# Shaping a minibinder for 8-oxo-dGTP diphosphatase

The starting design is a helical minibinder of 89 residues that rests its first two helices and the following loop against its target, 8-oxo-dGTP diphosphatase. Every structure and every effect on binding here is computed, not measured.

Target sequence: MTDRIVVVGAALYDDGRLLAARRSAPEELAGRWELPGGKVEPGERGEDALVRELREELGVEAEPLARVPGEFDLGRGYVMRVWRARLLAGEPKPLEDHDELRWLGPGDLWTVDWLPGDIPAIHALTES

Starting design: NGEEEEEEEEEERIRRRIVDKVAERALEGFLQGSDPESQERKYEKALDKSFDEYRGFFVTEEAQRALERRLFELAESNPAFYDLLERLQ

Structure prediction before any mutation:
């Protein structure tokens, strides 16, 4: 297995608050929270994948900003790369595999039940 | 305390359900192959699909080991499947 499968995750900010998305599927993950995002497609740049996924999942336009340093291992050759992003247009709505969205301030980041794969990324965003 | 124990038991139950489903789908894929090469391809395809679906879950060493244990349990009655799992280690 020589290739990595890259997943982009969006640290989408508006007014200093981070958008978290609650999974509705699969059944076993329903109620757990994640950063919105998805796989980078063949020939696609990570930033472009981020913008595309945010349109598809949330119906918004967003601008990728700085990438969070490093990669976050998801197992079986999957890695997540996280981009800080700014909301440009639209109000986020849960259009696909999510059933709730929540804007989390700095003091609220751990008030939701993050998927295990997202936890290291959330720590990195708080940059301790 | 009882709330912490109940949450841990529920988390373990959810983990077992995911692991069982993923392992069973992998075996099912393997069994649909008509020769060793197609069996391996269908096994890998089933795992890829499951990892896509459950992304973010199999990051912990605990979850990965649980999947490995379950796969080998299913292989106890299938020597060809056992051989595949051992070769892919």
């Amino acid at each position: 297995m020589t290739d990595r499968i890259v997943v982009v995750g969006a640290a989408l900010y508006d007014d200093g608050r981070l958008l978290a998305a609650r999974r509705s599927a699969p059944e076993e993950l329903a109620g757990r929270w994640e950063l919105p995002g998805g796989k980078v497609e063949p020939g696609e740049r990570g930033e472009d994948a981020l913008v595309r996924e945010l349109r598809e999942e949330l119906g918004v336009e967003a601008e990728p900003l700085a990438r969070v340093p490093g990669e976050f291992d998801l197992g079986r050759g999957y890695v997540m790369r996280v981009w800080r992003a700014r909301l440009l247009a639209g109000e986020p709505k849960p259009l696909e595999d999510h059933d709730e969205l929540r804007w989390l301030g700095p003091g609220d980041l751990w008030t939701v039940d993050w998927l295990p794969g997202d936890i290291p990324a959330i720590h990195a965003l708080t940059e301790s | 305390n009882g709330e912490e124990e109940e949450e841990e038991e529920e988390e373990e139950r959810i983990r077992r359900r995911i692991v069982d489903k993923v392992a069973e789908r992998a075996l099912e894929g393997f069994l649909q192959g008509s020769d060793p090469e197609s069996q391996e391809r269908k096994y890998e395809k089933a795992l890829d699909k499951s990892f896509d679906e459950y992304r973010g879950f199999f990051v912990t060493e605990e979850a990965q080991r649980a999947l490995e244990r379950r796969l080998f349990e299913l292989a106890e009655s299938n020597p060809a499947f056992y051989d595949l799992l051992e070769r892919l280690q």

Binder helix 1 lies beside the target's E27 and E28. Helix 2 runs from target R76 past K39 to P26 and L29, and the loop after it reaches target V7, L74, P116 and G117. Each candidate edits the current lead, the best binder so far.

## Where helix 2 meets the loop

Q: Binder Y54 rests on target P26, E28 and L29 and hydrogen-bonds to E28, while binder G56 shares a backbone hydrogen bond with target G117. What do Y54N and G56L do?

A: The candidate ranks lower, and no reliable binding pose emerges. Asparagine probably covers less surface than the ring, and leucine may not fit where glycine sits.

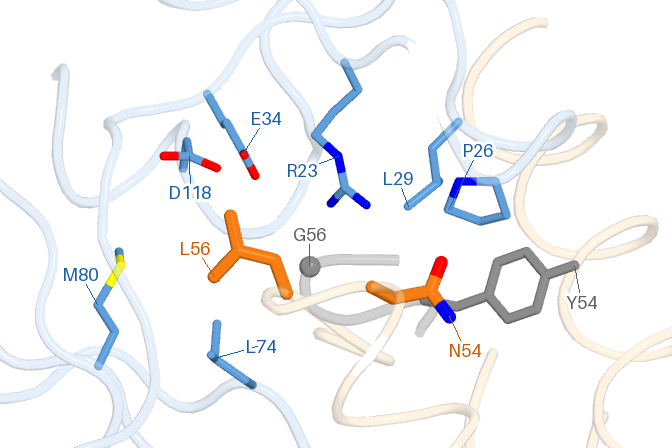
G56L and Y54N near target P26, L29, L74 and D118, with old side chains gray, new ones orange and target residues blue. These views use one predicted model apiece and draw its polar contacts as dashes; a bond that most other predictions lack is treated as absent in the text.

Q: Binder E53 touches target P26 and has a backbone hydrogen bond with R23, and binder R55 lies against target V7 and L74. How do E53R and R55Q fare?

A: The pair is disfavored by the calculation. The binder's placement becomes uncertain, so contacts cannot tell us whether the charge reversal or the shorter, polar glutamine is responsible.

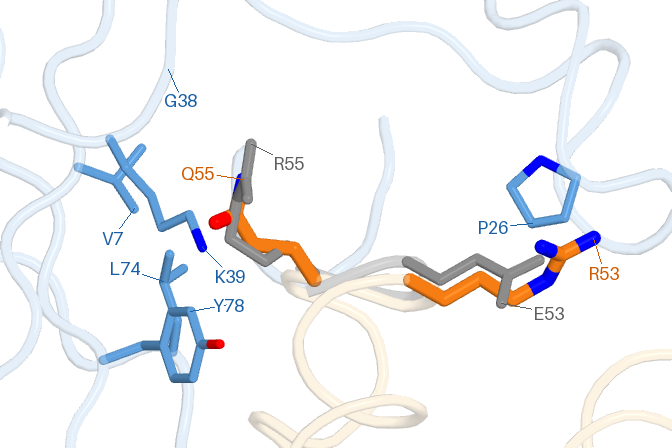
R55Q and E53R with target V7, P26, K39 and L74.

Q: Binder R17 forms a salt bridge with target E27. What if R17H comes with G56D, at the glycine bonded to target G117?

A: This is a predicted loss, with no dependable pose. Histidine may give up the salt bridge, and aspartate would put negative charge near target D118.

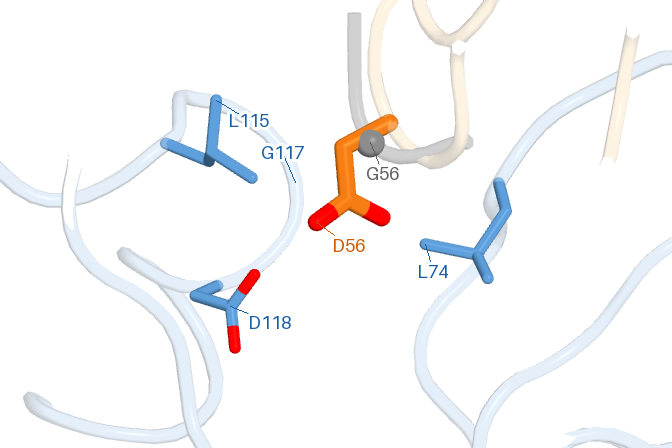
G56D among target L74, L115, G117 and D118.

Q: Binder R15 has no lasting target contact, whereas R55 leans on target V7 and L74. What comes of R15M and R55M?

A: A large predicted gain makes this the current lead, and both edits carry forward. M55 keeps V7 and L74 and adds target Y78, although binder F51 loses its packing with Y78 and binder D52 with target K39. Flexible, uncharged methionine plausibly suits this hydrophobic patch better than arginine, though a contribution from R15M cannot be excluded.

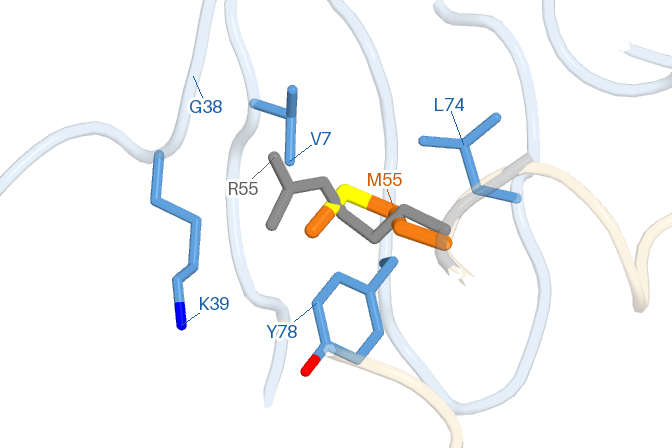
R55M beside target V7, K39, L74 and Y78.

## The helices along target E28 and R76

Q: In the current lead, binder R17 lies against target E28, and binder E44 holds target R76 through a salt bridge and a backbone hydrogen bond. What happens with R17E and E44K?

A: The candidate ranks far lower. E17 sits near the like-charged E28, K44 loses steady contact, and binder L47 and D48 let go of R76. Binder D52 gains a hydrogen bond to target Y78, but repulsion at the edited sites probably outweighs it.

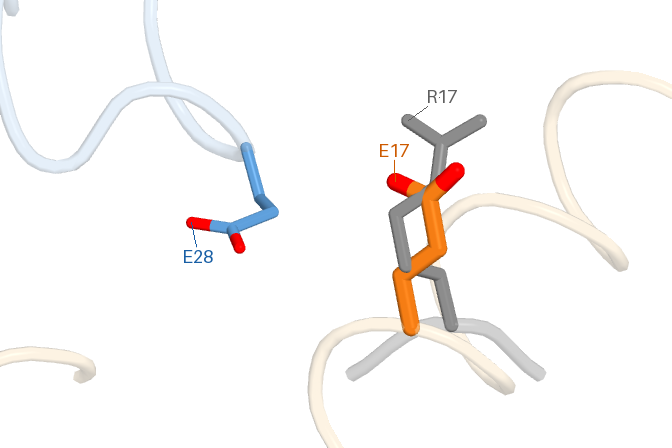
R17E next to target E28.

Q: Binder E44 pairs with target R76, and binder F51 presses against the same arginine. How are E44H and F51H received?

A: They are computed to be strongly unfavorable. H51 touches target G75, R76 and Y78 and hydrogen-bonds to the G75 backbone, and binder D52 bonds to Y78, but H44 has no stable partner. The added contacts apparently cannot replace the salt bridge, the more hydrophobic ring, or both.

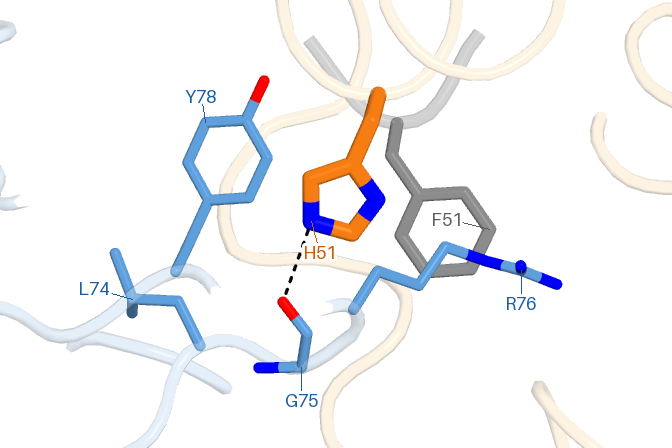
F51H with target L74, G75, R76 and Y78.

Q: Binder E11 only grazes target R32, and binder L47 rests on target R76. What about E11I and L47F?

A: The result is a predicted loss. I11 still grazes R32 and F47 still meets R76, while binder E7 gains a salt bridge to R32 and binder F51 and D52 engage target Y78. However, binder E44 and D48 lose their salt bridges to R76, suggesting that the bulkier ring disturbs that arginine.

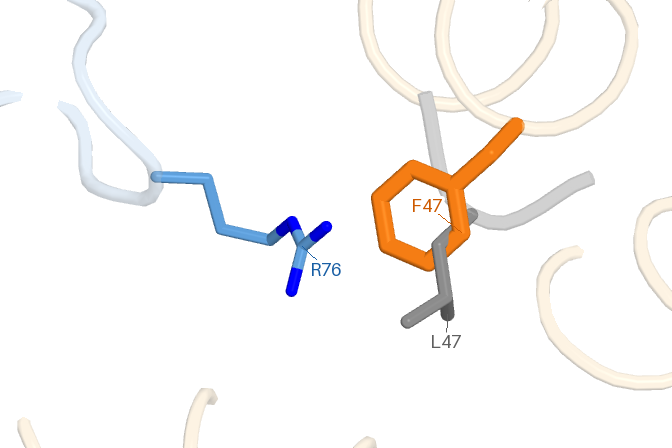
L47F against target R76.

## The loop and its neighbors

Q: Binder E53 sits against target P26, and binder F58 brushes target L74 and G75. Where do E53R and F58D rank?

A: They rank far lower, and the binder cannot be placed reliably. Arginine might be unwelcome near target R23, or aspartate might unsettle the loop, but there are no contacts to decide between them.

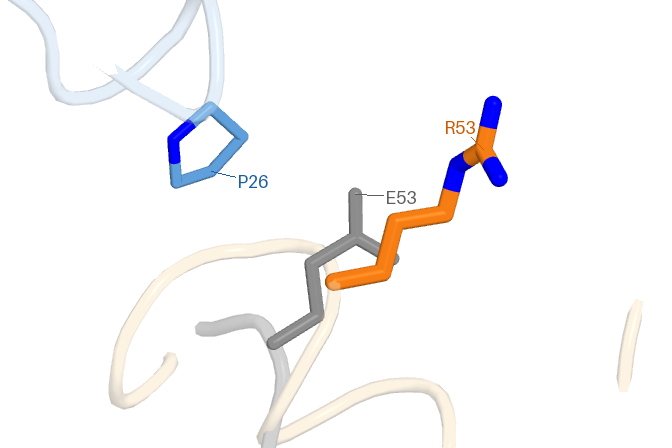
E53R near target P26, with the candidate laid onto the current lead's pose.

Q: Binder K21 makes a salt bridge with target E28, and binder M55 nestles among target V7, L74 and Y78. What follows from K21R and M55Y?

A: The calculation strongly disfavors them and yields no trustworthy pose. K21R preserves the charge, so a rigid tyrosine crowding the methionine's site is the likelier cause, though neither edit is tested alone.

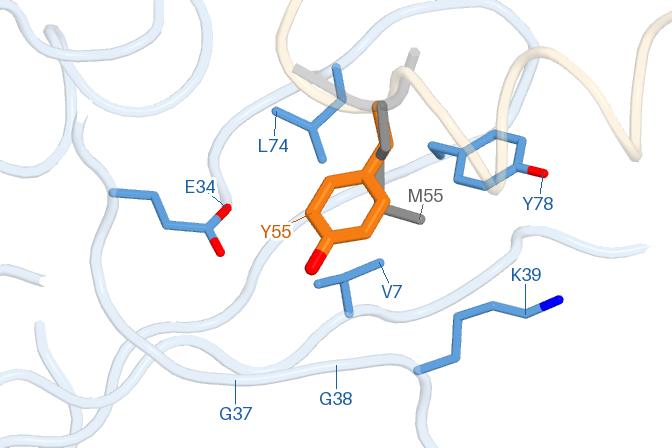
M55Y amid target V7, K39, L74 and Y78.

Q: Binder F57 lies on target L29, and binder Y82, in helix 4, has no regular target contact. What is the effect of F57Y and Y82A?

A: The pair is computed to be favorable and joins the current lead. Y57 keeps L29 and also reaches target P116. The slightly longer side chain may help by spanning both, although Y82A could act through the binder's fold.

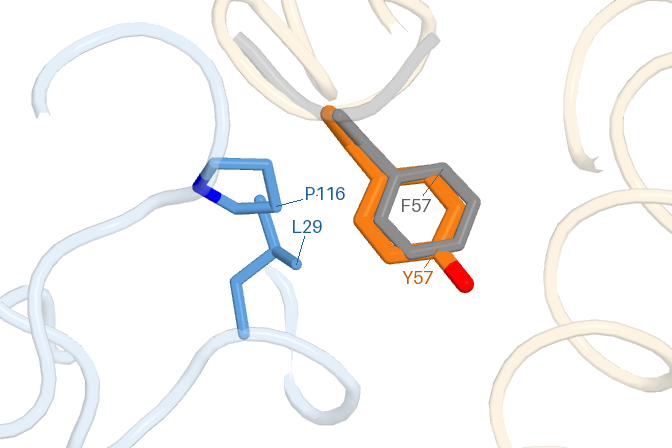
F57Y with target L29 and P116.

## Helix 1 and the loop

Q: Binder R17 now just skims target E28, while binder I18 sits against it. How do R17L and I18T compare with the current lead?

A: The candidate ranks lower. Both new side chains make only glancing contact with E28. Smaller, polar threonine probably supplies less packing, and leucine removes a positive charge near an acidic patch.

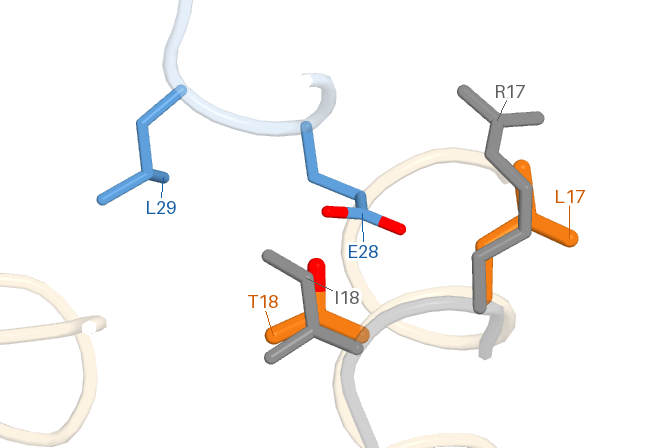
I18T and R17L beside target E28 and L29.

Q: Binder E10 has no steady partner on the target, and binder V59 touches target L74, P116 and G117. What do E10R and V59A bring?

A: They bring a predicted gain, and both are kept in the current lead. A59 retains L74 and P116 but not G117. Binder F51 now also meets target G75 and Y78, and binder D48 gains a backbone hydrogen bond with Y78. The smaller alanine may let helix 2 settle closer, though its effect is not separated from that of E10R.

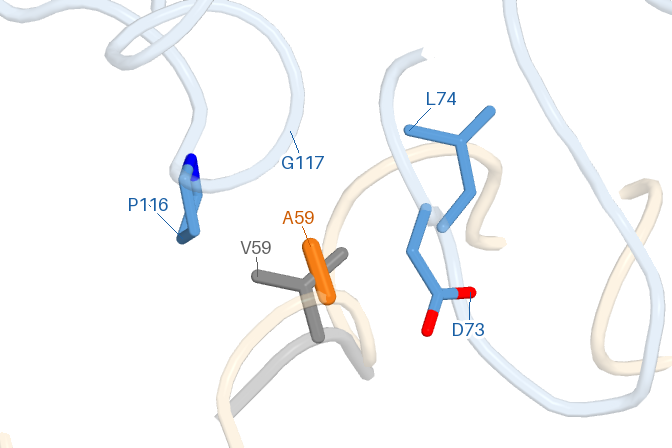
V59A near target D73, L74, P116 and G117.

## Along the face of helix 2

Q: Binder I14 lightly touches target E28, and binder F51 covers target G75, R76 and Y78. What happens with I14G and F51E?

A: The predicted loss is large, and no convincing pose remains. Glutamate likely sacrifices the ring's packing, while glycine may destabilize helix 1.

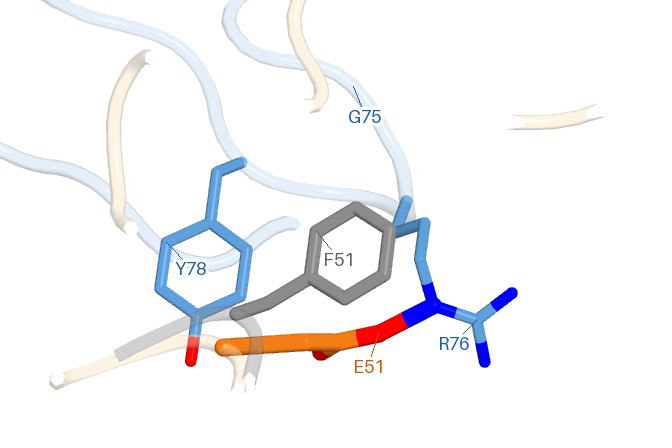
F51E with target G75, R76 and Y78.

Q: Binder E53 contacts target R23 and P26, and binder G56 bonds to the backbone of target G117. How does a candidate with E53Y and G56Y do?

A: It is strongly disfavored by the calculation, with its position on the target unresolved. As with leucine and aspartate, there may be no room for tyrosine at 56, although E53Y could also contribute.

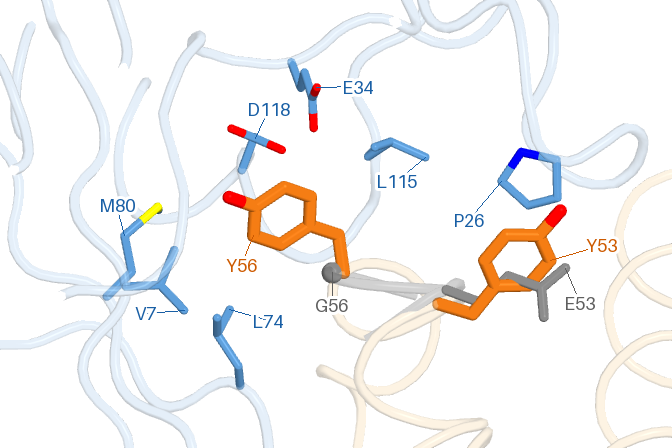
G56Y and E53Y among target P26, L74, L115 and D118.

Q: Binder F51 lies across target G75, R76 and Y78, and binder Q64 scarcely reaches G75. What about F51Y and Q64L?

A: This pair is computed to be unfavorable. Both new residues keep the old contacts, but binder M55 loses target L74. The added hydroxyl might shift the packing nearby, though the contacts at the edited sites do not explain the result.

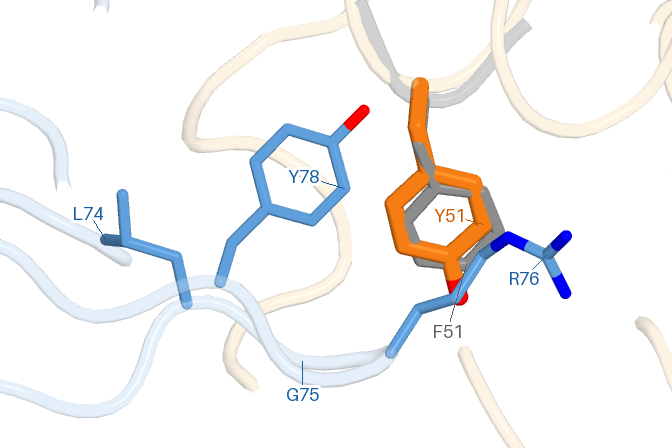
F51Y beside target L74, G75, R76 and Y78.

Q: Binder E44 has its salt bridge and backbone hydrogen bond with target R76, and binder F58 grazes target L74 and G75. Where do E44R and F58W land?

A: They rank far lower. R44 merely brushes target M1, binder L47 leaves R76, and binder D48 loses its bonds to R76 and target Y78. Binder W58 and Q64 now lean on R76, and binder A59 bonds to the L74 backbone, but these apparently cannot make up for the lost charge pairing.

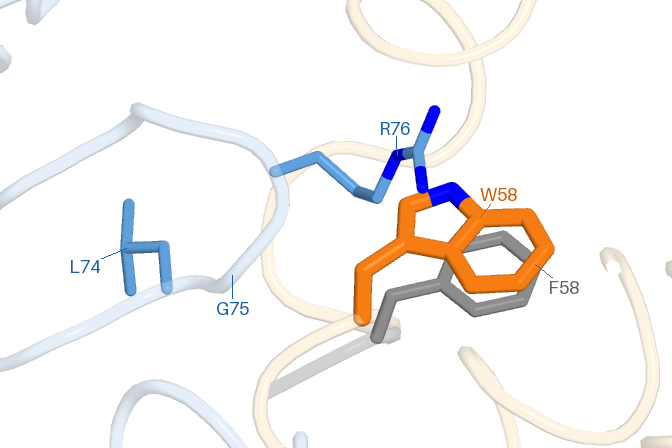
F58W with target L74, G75 and R76.

## The whole interface

The best design carries E10R, R15M, R55M, F57Y, V59A and Y82A. It ranks far higher than the start, and its interface is predicted with confidence.

Final design: NGEEEEEEEREERIMRRIVDKVAERALEGFLQGSDPESQERKYEKALDKSFDEYMGYFATEEAQRALERRLFELAESNPAFADLLERLQ

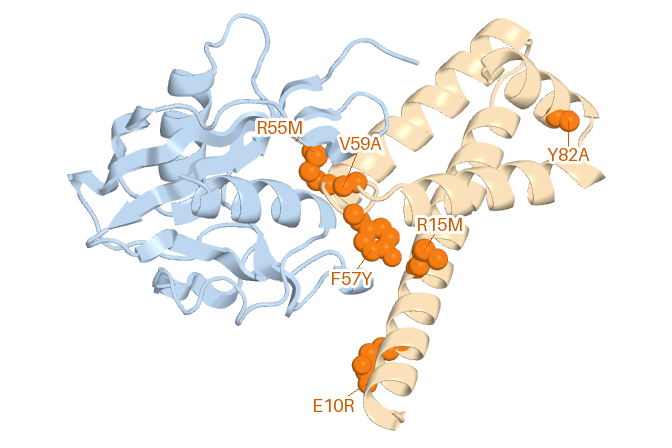
The final complex, with the target pale blue, the binder pale orange and side chains that differ from the start as orange spheres.

Because the edits come in pairs, lessons about single positions are inferences. Around target R76, the predictions favor acidic binder residues at 44 and 48, supported by L47 and F51. Around target E28, they favor keeping binder I18 for packing, K21 for its salt bridge and Y54 for its ring and hydrogen bond, with R17 nearby. Binder D52 pairs with target K39, and binder E53 lies by target R23 and P26.

In the binder's loop, the predictions favor a flexible hydrophobic side chain at 55, glycine at 56, tyrosine at 57 and a small residue at 59. They disfavor candidates that put positive charge at 44 or 53, negative charge at 17, a polar group at 51, an aromatic ring at 47 or 55, or any of the side chains tried at 56.